# Side-chain substitutions in a minibinder against an excisionase family protein

The target is an excisionase family DNA binding protein from Promicromonospora.

Target sequence: MSTIDENTITPSVADLEALTQVSELLAGSGHLSLHTESGDAVDLPEQLRRLLDSATRSLRTGSSVTIVDRARMLTTQEAADILGVSRPTLVKLLETGAMPFTKVNTYRRVAMVDVIAYRAAQRAERQRIVEEAMHNNEMEDLPVSDAARADAVAYVSGKIDEDELVRITRARYGLE

Starting minibinder sequence: MAREKVYQTSFRSESGERIRLEVYRDGDDYTIEANRPLDDLTRRDRNILMLNLLNFIDRKGGDPELMRAISEAFR

Predicted starting complex, target first:
């Protein structure tokens, strides 16, 4: 559990000139990027640019800044979009206890951090399932086909579930 | 009378129990035998078996009798 003191940034008189220079860069209309000594670079995301701009302005005037994590609460549609599933599928996941949710009046809300954790856990579990199945096929001297490999990739990424795997296989061979 | 085993797989479930499944062919028909009811398997173990069998179907060119037997077993 972090404390507010651990997340509080206090301005230093020694940094005032640097803070002014940073504030001027953030106020400009140009693109900004982060660079490391190893040569790695990434464009500065707009959300982070806004955060830095706000914090730099406060620090420059002598104010301390405290950053407090606030869980972003998602609608069921937003959560479904992150998982790559339909909204009814997401609601079913919530009702079966796949991740915590709260109700605000009649609306369900899910923390973004919980949705991301669920996605990561599902992908890891599905990867392990695919690896076990492919190992079993190798032990039986049954090479995994290109079609089965493509289906496995879609399954691991969450694009398709087990029922869809069966339907795709049936369709591939014209079976109903 | 002389049915032919055309597929087998075995793995250890997360609970430590060994799960075995065999597929037999007798004429035009297929029979699937497992050492546990498929409805009693965890979702993980059931999915491992499903992926294995889908690859086997692919290697058999989508034999419709095999697909039917698998669909009935996993109903």
């Amino acid at each position: 559990m972090s404390t507010i003191d651990e997340n509080t940034i206090t301005p230093s008189v020694a940094d005032l000139e640097a803070l002014t220079q940073v504030s001027e860069l953030l106020a400009g209309s140009g693109h900004l990027s982060l660079h490391t000594e190893s040569g790695d670079a990434v464009d500065l995301p707009e959300q982070l640019r806004r955060l830095l701009d706000s914090a730099t302005r406060s620090l420059r005037t002598g104010s301390s800044v405290t950053i407090v994590d606030r869980a972003r609460m998602l609608t069921t549609q937003e959560a479904a979009d992150i998982l790559g599933v339909s909204r009814p599928t997401l609601v079913k996941l919530l009702e079966t206890g796949a991740m915590p949710f709260t109700k605000v009046n009649t609306y369900r809300r899910v923390a973004m951090v919980d949705v991301i954790a669920y996605r990561a856990a599902q992908r890891a579990e599905r990867q392990r399932i695919v690896e076990e199945a492919m190992h079993n096929n190798e032990m039986e001297d049954l090479p995994v086909s290109d079609a089965a490999r493509a289906d496995a990739v879609a399954y691991v990424s969450g694009k398709i579930d087990e029922d869809e795997l069966v339907r795709i296989t049936r369709a591939r061979y014209g079976l109903e | 009378m002389a049915r032919e085993k055309v597929y087998q797989t075995s793995f250890r479930s997360e609970s430590g129990e060994r799960i075995r499944l065999e597929v037999y062919r007798d004429g035009d028909d297929y029979t699937i035998e497992a050492n546990r009811p498929l409805d009693d398997l965890t979702r993980r173990d059931r999915n491992i078996l499903m992926l294995n069998l889908l690859n086997f179907i692919d290697r058999k060119g989508g034999d419709p009798e095999l697909m039917r037997a698998i669909s009935e077993a996993f109903r």

Every structure and every effect on binding described here is a computer prediction, not a measurement.

1. What happens with G62A, which adds a methyl group to a binder loop? Gly62 only grazes the target's Tyr173 and Leu175. The variant is predicted to bind worse, so the starting design remains the parent, the best design so far and the basis for the next round. No reliable placement on the target emerges for the variant. Glycine may allow a backbone shape or a close approach that even alanine hinders.

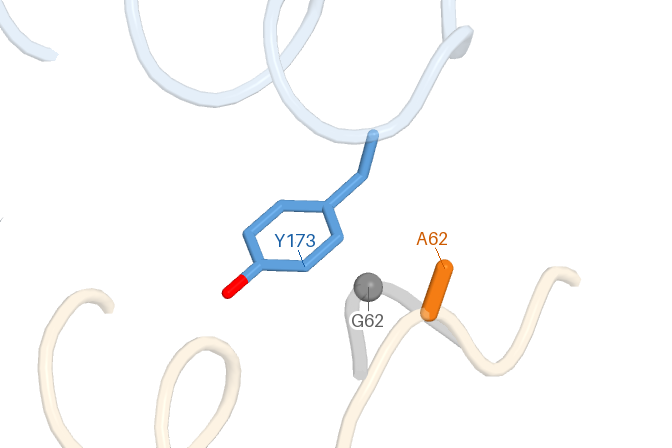
The G62A substitution near the target's Tyr173, with the old side chain in gray, the new one in orange and target residues in blue. The close-ups each come from a single predicted structure, whose polar contacts are dashed; the text counts only contacts that most of the models share.

2. Does the binder's first strand need the aromatic ring that F11L removes? Phe11 rests against the target's Glu132. Predicted affinity is about the same, and the parent stays. Leu11 makes only glancing contact with the target's Glu132 and Asn136, which suggests that the ring's packing contributes little.

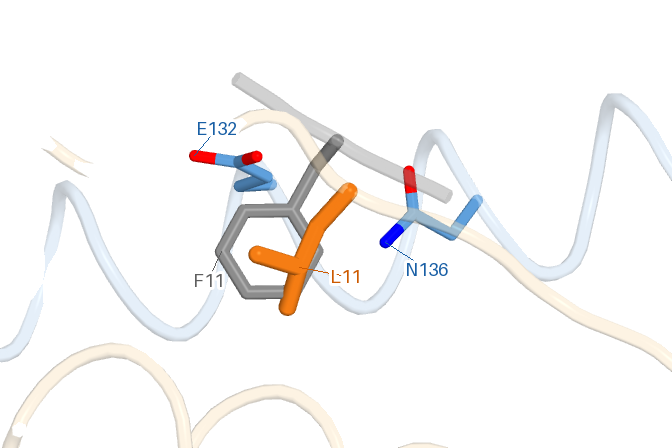
The F11L substitution with the target's Glu132 and Asn136.

3. What does E14Q do by neutralizing a charge in a binder loop? Glu14 lies near the target's Glu125, which is also negative. The variant performs much like the parent in silico and is not kept. Gln14 finds no lasting partner on the target. Any repulsion was probably weak, as it often is between side chains that water can surround.

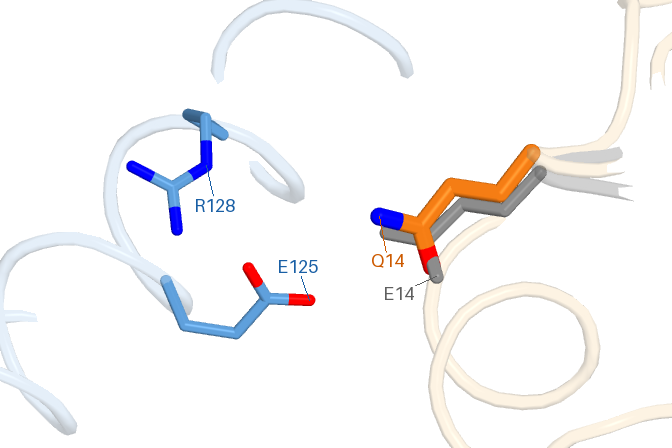
The E14Q substitution with the target's Glu125 and Arg128.

4. How does Q8H, which puts an imidazole ring on the binder's first strand, affect the complex? Gln8 just brushes the target's Glu140. Affinity is expected to stay about level, and the parent is retained. His8 meets the same glutamate just as lightly, so this position seems too peripheral for the exchange to matter.

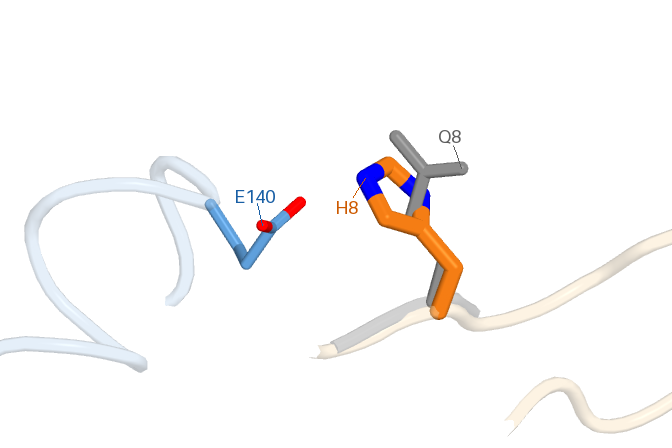
The Q8H substitution with the target's Glu140.

5. What follows from L54E, which brings a carboxylate into the binder's first helix? Leu54 sits against the target's Leu165 and Thr169. The substitution is predicted to destabilize the complex severely and is discarded. The variant has no dependable bound arrangement, so its contacts cannot be read. It likely gives up hydrophobic packing while forcing a charge into a place where shedding water is costly.

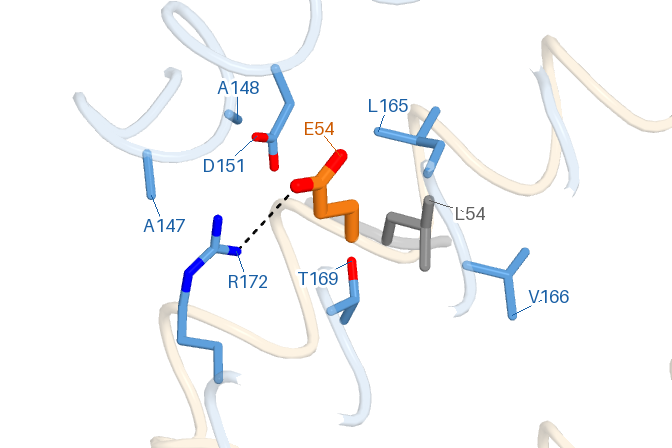
The L54E substitution among the target's Ala147, Ala148, Asp151, Leu165, Val166, Thr169 and Arg172.

6. What is the effect of R43M, which trades a charge in the binder's first helix for a flexible nonpolar chain? Arg43 forms a salt bridge with the target's Glu162. Predicted binding hardly moves, and the parent stands. Met43 keeps no consistent contact with the target. The bridge therefore appears dispensable, perhaps because it barely repays the cost of drawing both charges away from water.

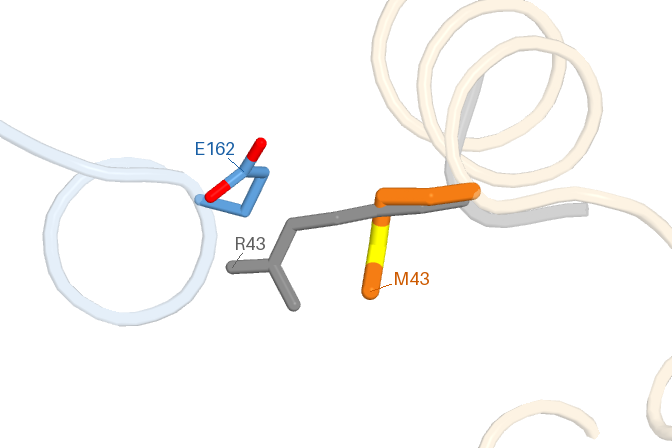
The R43M substitution with the target's Glu162.

7. How does the binder's second helix take S71T, which adds a methyl group beside a hydroxyl? Ser71 makes a hydrogen bond to the target's Arg170. This variant outperforms the parent in silico and replaces it. Thr71 touches Arg170 only lightly in this model, and the binder's Met67 loses its contact with the target's Thr169. These contacts do not explain the gain.

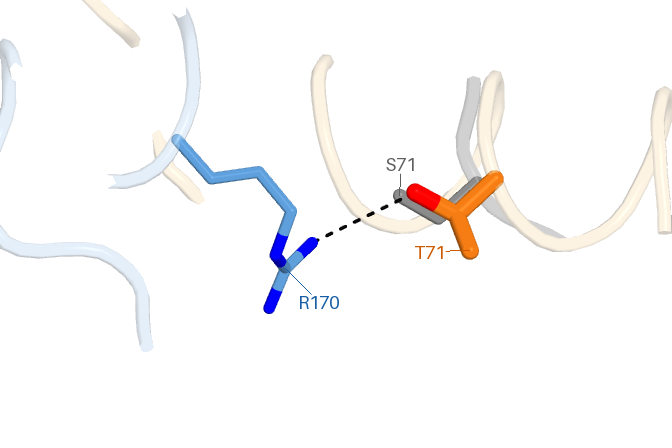
The S71T substitution with the target's Arg170.

8. What comes of M67L, a swap of one hydrophobic residue for another in the binder's second helix? Met67 lies against the target's Arg170 and Leu175. Predicted affinity falls, so methionine stays. Leu67 reaches the same target residues, and the identity of the partners gives no reason for the loss. Possibly the longer, unbranched methionine follows this surface more closely.

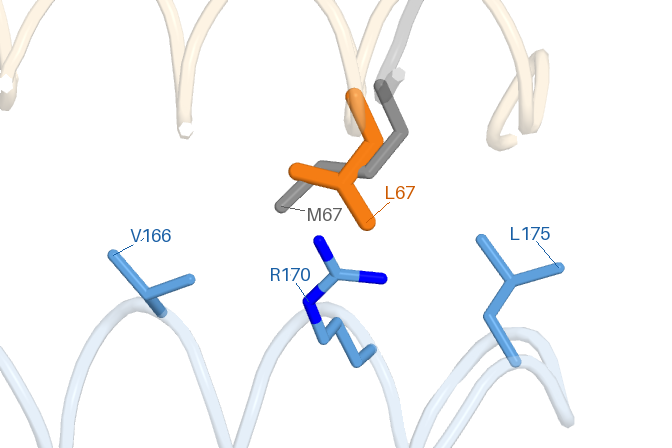
The M67L substitution with the target's Val166, Arg170 and Leu175.

9. Back in the binder's loop, how does the polar amide of G62N fare? Gly62 still skims the target's Tyr173 and Leu175. The substitution is expected to reduce affinity and is dropped. Asn62 does settle against Tyr173, but an added contact need not be a net benefit. As with alanine, the side chain may crowd the site or disturb the turn of the loop.

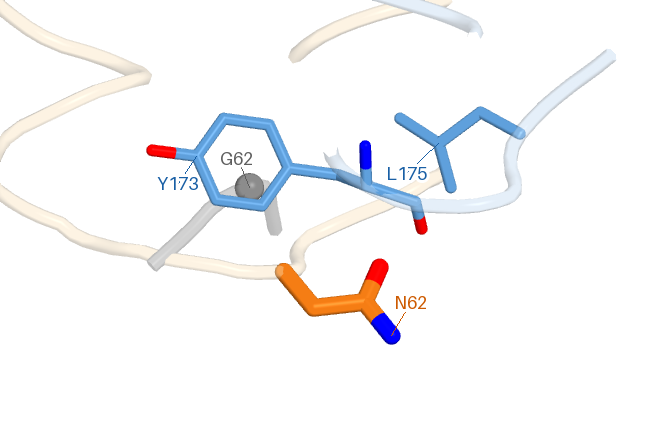
The G62N substitution with the target's Tyr173 and Leu175.

10. And what of G62E, which puts a longer, charged side chain in the same place? The parent's Gly62 has only its faint contact with the target's Tyr173 and Leu175. The variant is predicted to bind far worse, and no trustworthy complex emerges, so glycine remains. Every replacement so far points to a need for glycine's small size or backbone freedom, and charge may add a further penalty. A residue can matter even when it hardly meets the target.

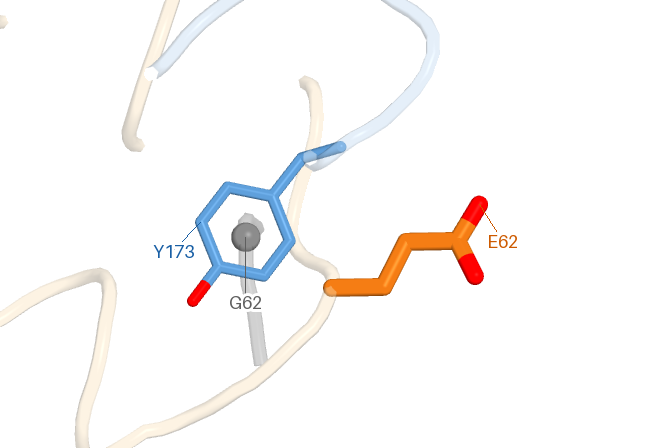
The G62E substitution with the target's Tyr173.

11. What does I48H do by placing a polar ring in the binder's first helix? Ile48 nestles against the target's Ile129 and Glu132. The variant underperforms in silico and is set aside. His48 contacts the target's Glu132 and Ala133 but no longer Ile129. The binder's Asn47 also leaves Ile129, its Phe11 leaves Glu132, and its Arg44 comes near the target's similarly charged Arg128. New contacts, from the binder's Ser10 backbone to the target's Asn136 and from its Asn55 to the target's Ala148, apparently do not compensate. An aliphatic side chain seems the better match for Ile129.

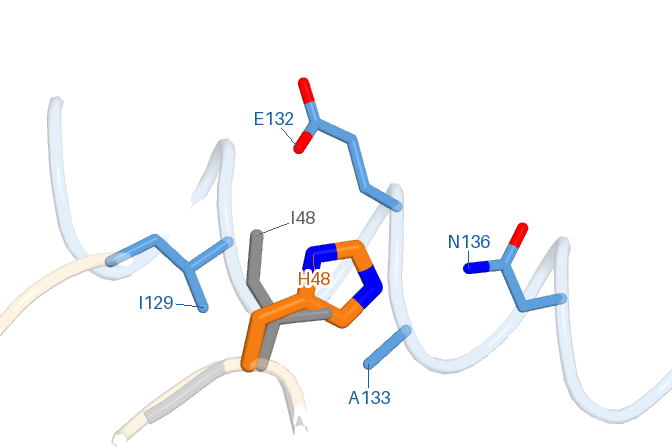
The I48H substitution with the target's Ile129, Glu132, Ala133 and Asn136.

12. What happens when E14R reverses the charge in the binder's loop? Glu14 is still close to the target's negative Glu125. Predicted affinity is essentially unchanged, and the parent is kept. Arg14 does form a salt bridge with Glu125. Since negative, neutral and positive residues all fare alike, this probably exposed position seems to have little influence.

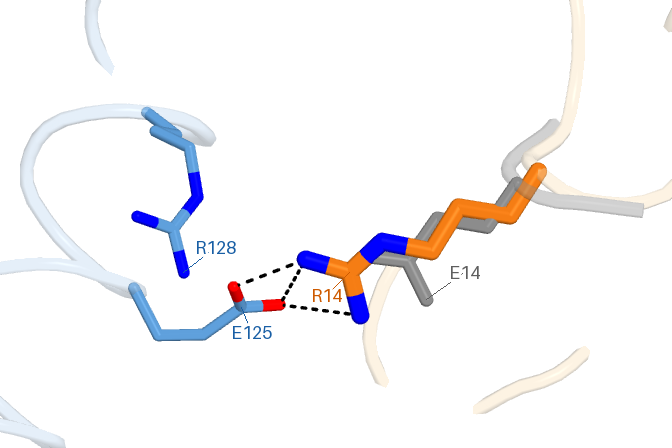
The E14R substitution with the target's Glu125 and Arg128.

13. How does P64R, which exchanges a rigid ring for a long basic chain, affect the binder's second helix? Pro64 leans on the target's Leu175. The substitution is predicted to stabilize the complex, and the variant becomes the parent. Arg64 keeps the Leu175 contact and adds a hydrogen bond to the backbone of the target's Gly174. Elsewhere, the binder's Ile57 meets the target's Tyr173 and its Met67 regains Thr169, while its Arg59 parts from the target's Pro143. Arginine probably suits this end of the target because its carbon stem can pack while its tip donates a hydrogen bond.

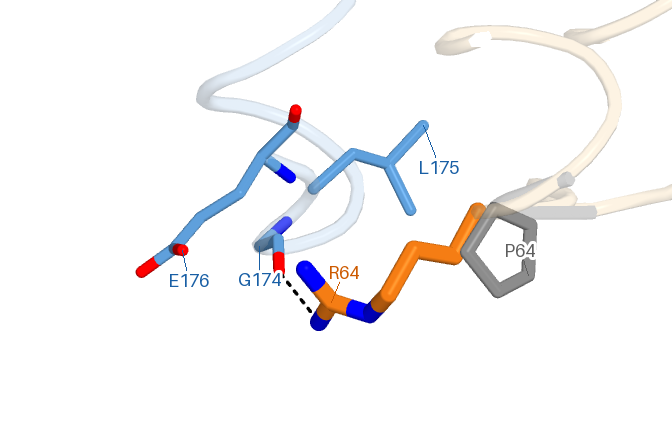
The P64R substitution with the target's Gly174, Leu175 and Glu176.

14. What difference does one methylene make in D58E, on the binder's first helix? Asp58 forms a salt bridge with the target's Arg172 and lies against Tyr173, hydrogen bonding to it through both side chain and backbone. The variant is predicted to bind worse and is not adopted. Glu58 keeps these interactions but approaches the target's negative Asp151. The binder's Arg59 regains the target's Pro143, yet the binder's Ile57, Met67 and Thr71 lose their links to the target's Tyr173, Thr169 and Arg170, respectively. The last of these is a hydrogen bond present in the current parent. Repulsion and loosened neighboring contacts may both contribute.

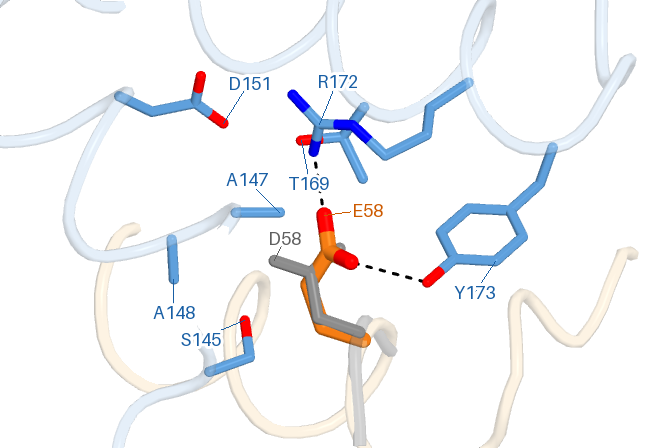
The D58E substitution among the target's Ser145, Ala147, Ala148, Asp151, Thr169, Arg172 and Tyr173.

15. How does the opposite charge behave there, with D58K? The binder's Asp58 pairs with the target's Arg172 and hydrogen bonds to Tyr173. Predicted affinity falls, leaving the parent in place. Lys58 bridges to the target's Asp151, lies along Ala147, Ala148, Thr169 and Tyr173, and keeps the backbone bond to Tyr173, but it is now near the positive Arg172. The binder's Tyr7 gains a hydrogen bond to the target's Asn137, while the binder's Ile57 and Met67 again lose Tyr173 and Thr169. With both charges nearby on the target, a long charged side chain of either sign seems to meet repulsion.

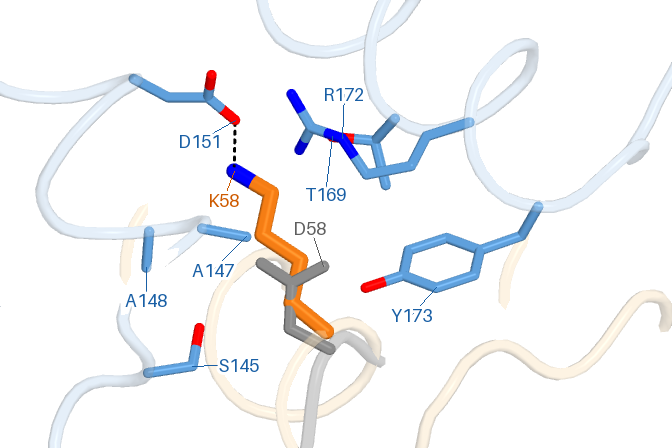
The D58K substitution among the target's Ser145, Ala147, Ala148, Asp151, Thr169, Arg172 and Tyr173.

16. What does M50L bring to the binder's first helix by replacing a flexible chain with a branched one? Met50 contacts the target's Val166. The substitution is expected to enhance affinity and is carried forward. Leu50 rests on the same valine, and the binder's Asn47 loses its hydrogen bond to the target's Glu162, so the contacts offer no clear explanation. Leucine may fit more snugly or give up less freedom on binding. The same exchange was unfavorable at binder position 67, so its value evidently depends on the surroundings.

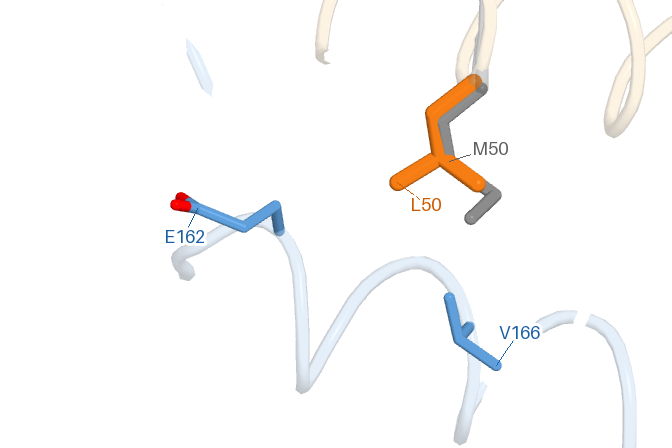
The M50L substitution with the target's Glu162 and Val166.

17. What results from R44T, which puts a short, uncharged residue in the binder's first helix? Arg44 runs alongside the target's Glu125 and Ile129. The variant about matches the parent in silico and is not taken up. Thr44 still meets Ile129 and hydrogen bonds to Glu125. The binder's Asn47 switches its hydrogen bond from the target's Tyr155 to Glu162, while the binder's Leu51 loses Ile129 and its Asp58 loses the bridge to the target's Arg172. The gains and losses may roughly cancel.

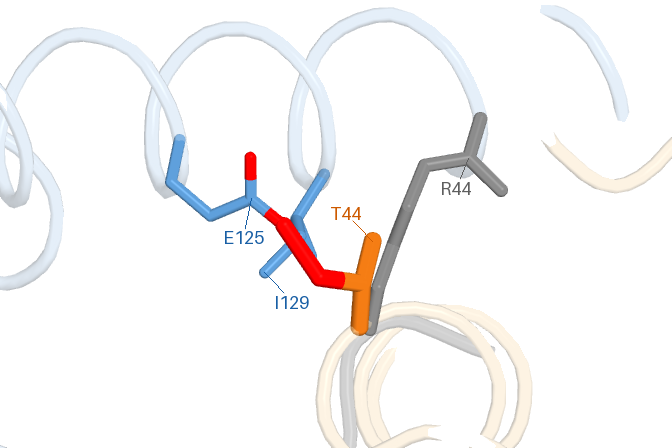
The R44T substitution with the target's Glu125 and Ile129.

18. How does a large neutral ring fare with D58Y? The binder's Asp58 has its salt bridge to the target's Arg172 and its hydrogen bonds and packing with Tyr173. Predicted binding is about the same, and aspartate is retained. Tyr58 gives up Tyr173, spreads over the target's Ala147, Ala148, Thr169 and Arg172, and hydrogen bonds to Asp151, Thr169 and Arg172. Smaller shifts involve the binder's Gln8, Leu50, Leu54 and Asn55. Unlike glutamate or lysine, tyrosine can engage both target charges without repelling either, which may offset what it loses.

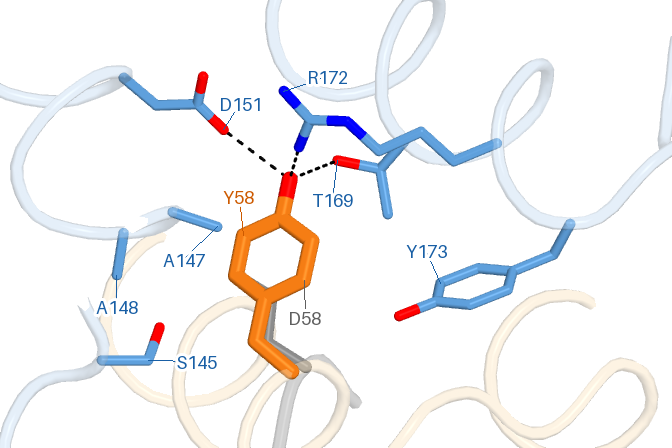
The D58Y substitution among the target's Ser145, Ala147, Ala148, Asp151, Thr169, Arg172 and Tyr173.

The best design is the one from round 16, carrying S71T, P64R and M50L. It is predicted to bind far better than the starting design, and its interface is modelled with confidence.

Final minibinder sequence: MAREKVYQTSFRSESGERIRLEVYRDGDDYTIEANRPLDDLTRRDRNILLLNLLNFIDRKGGDRELMRAITEAFR

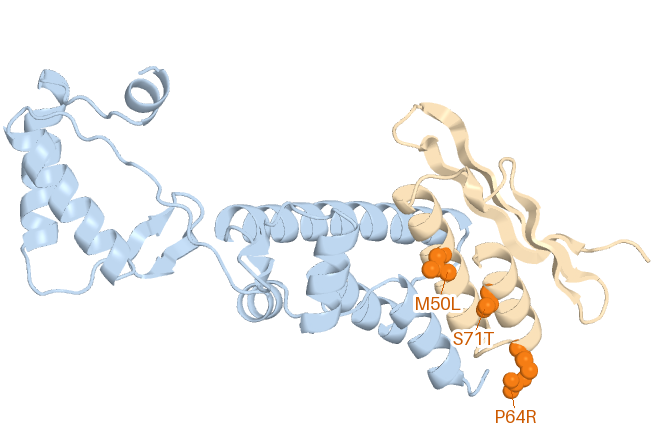
The whole final complex, with the target in pale blue, the binder in pale orange and the side chains that differ from the start as orange spheres.

Against this target, the predictions favor a binder helix with an aliphatic face: Ile48 against the target's Ile129, Glu132 and Ala133, Leu50 against Val166, and Leu54 against Leu165, Val166 and Thr169. The binder's Leu51, Asn47 and Asn55 add packing and hydrogen bonds, though they were never varied. Near the target's C-terminus, the favored binder residues are arginine at 64 for the target's Gly174 and Leu175, methionine at 67 for Thr169, Arg170 and Leu175, and threonine at 71, which hydrogen bonds to Arg170 in the final model. Binder position 58 does best with a short aspartate or a neutral, hydrogen-bonding tyrosine, and position 62 with glycine.

The predictions disfavor a carboxylate at binder position 54, histidine at 48, leucine at 67, long charged chains at 58 and every side chain tried at 62. Binder positions 8, 11, 14, 43 and 44 tolerate the substitutions tried, and making or breaking a salt bridge at 14 or 43 has little effect on predicted affinity.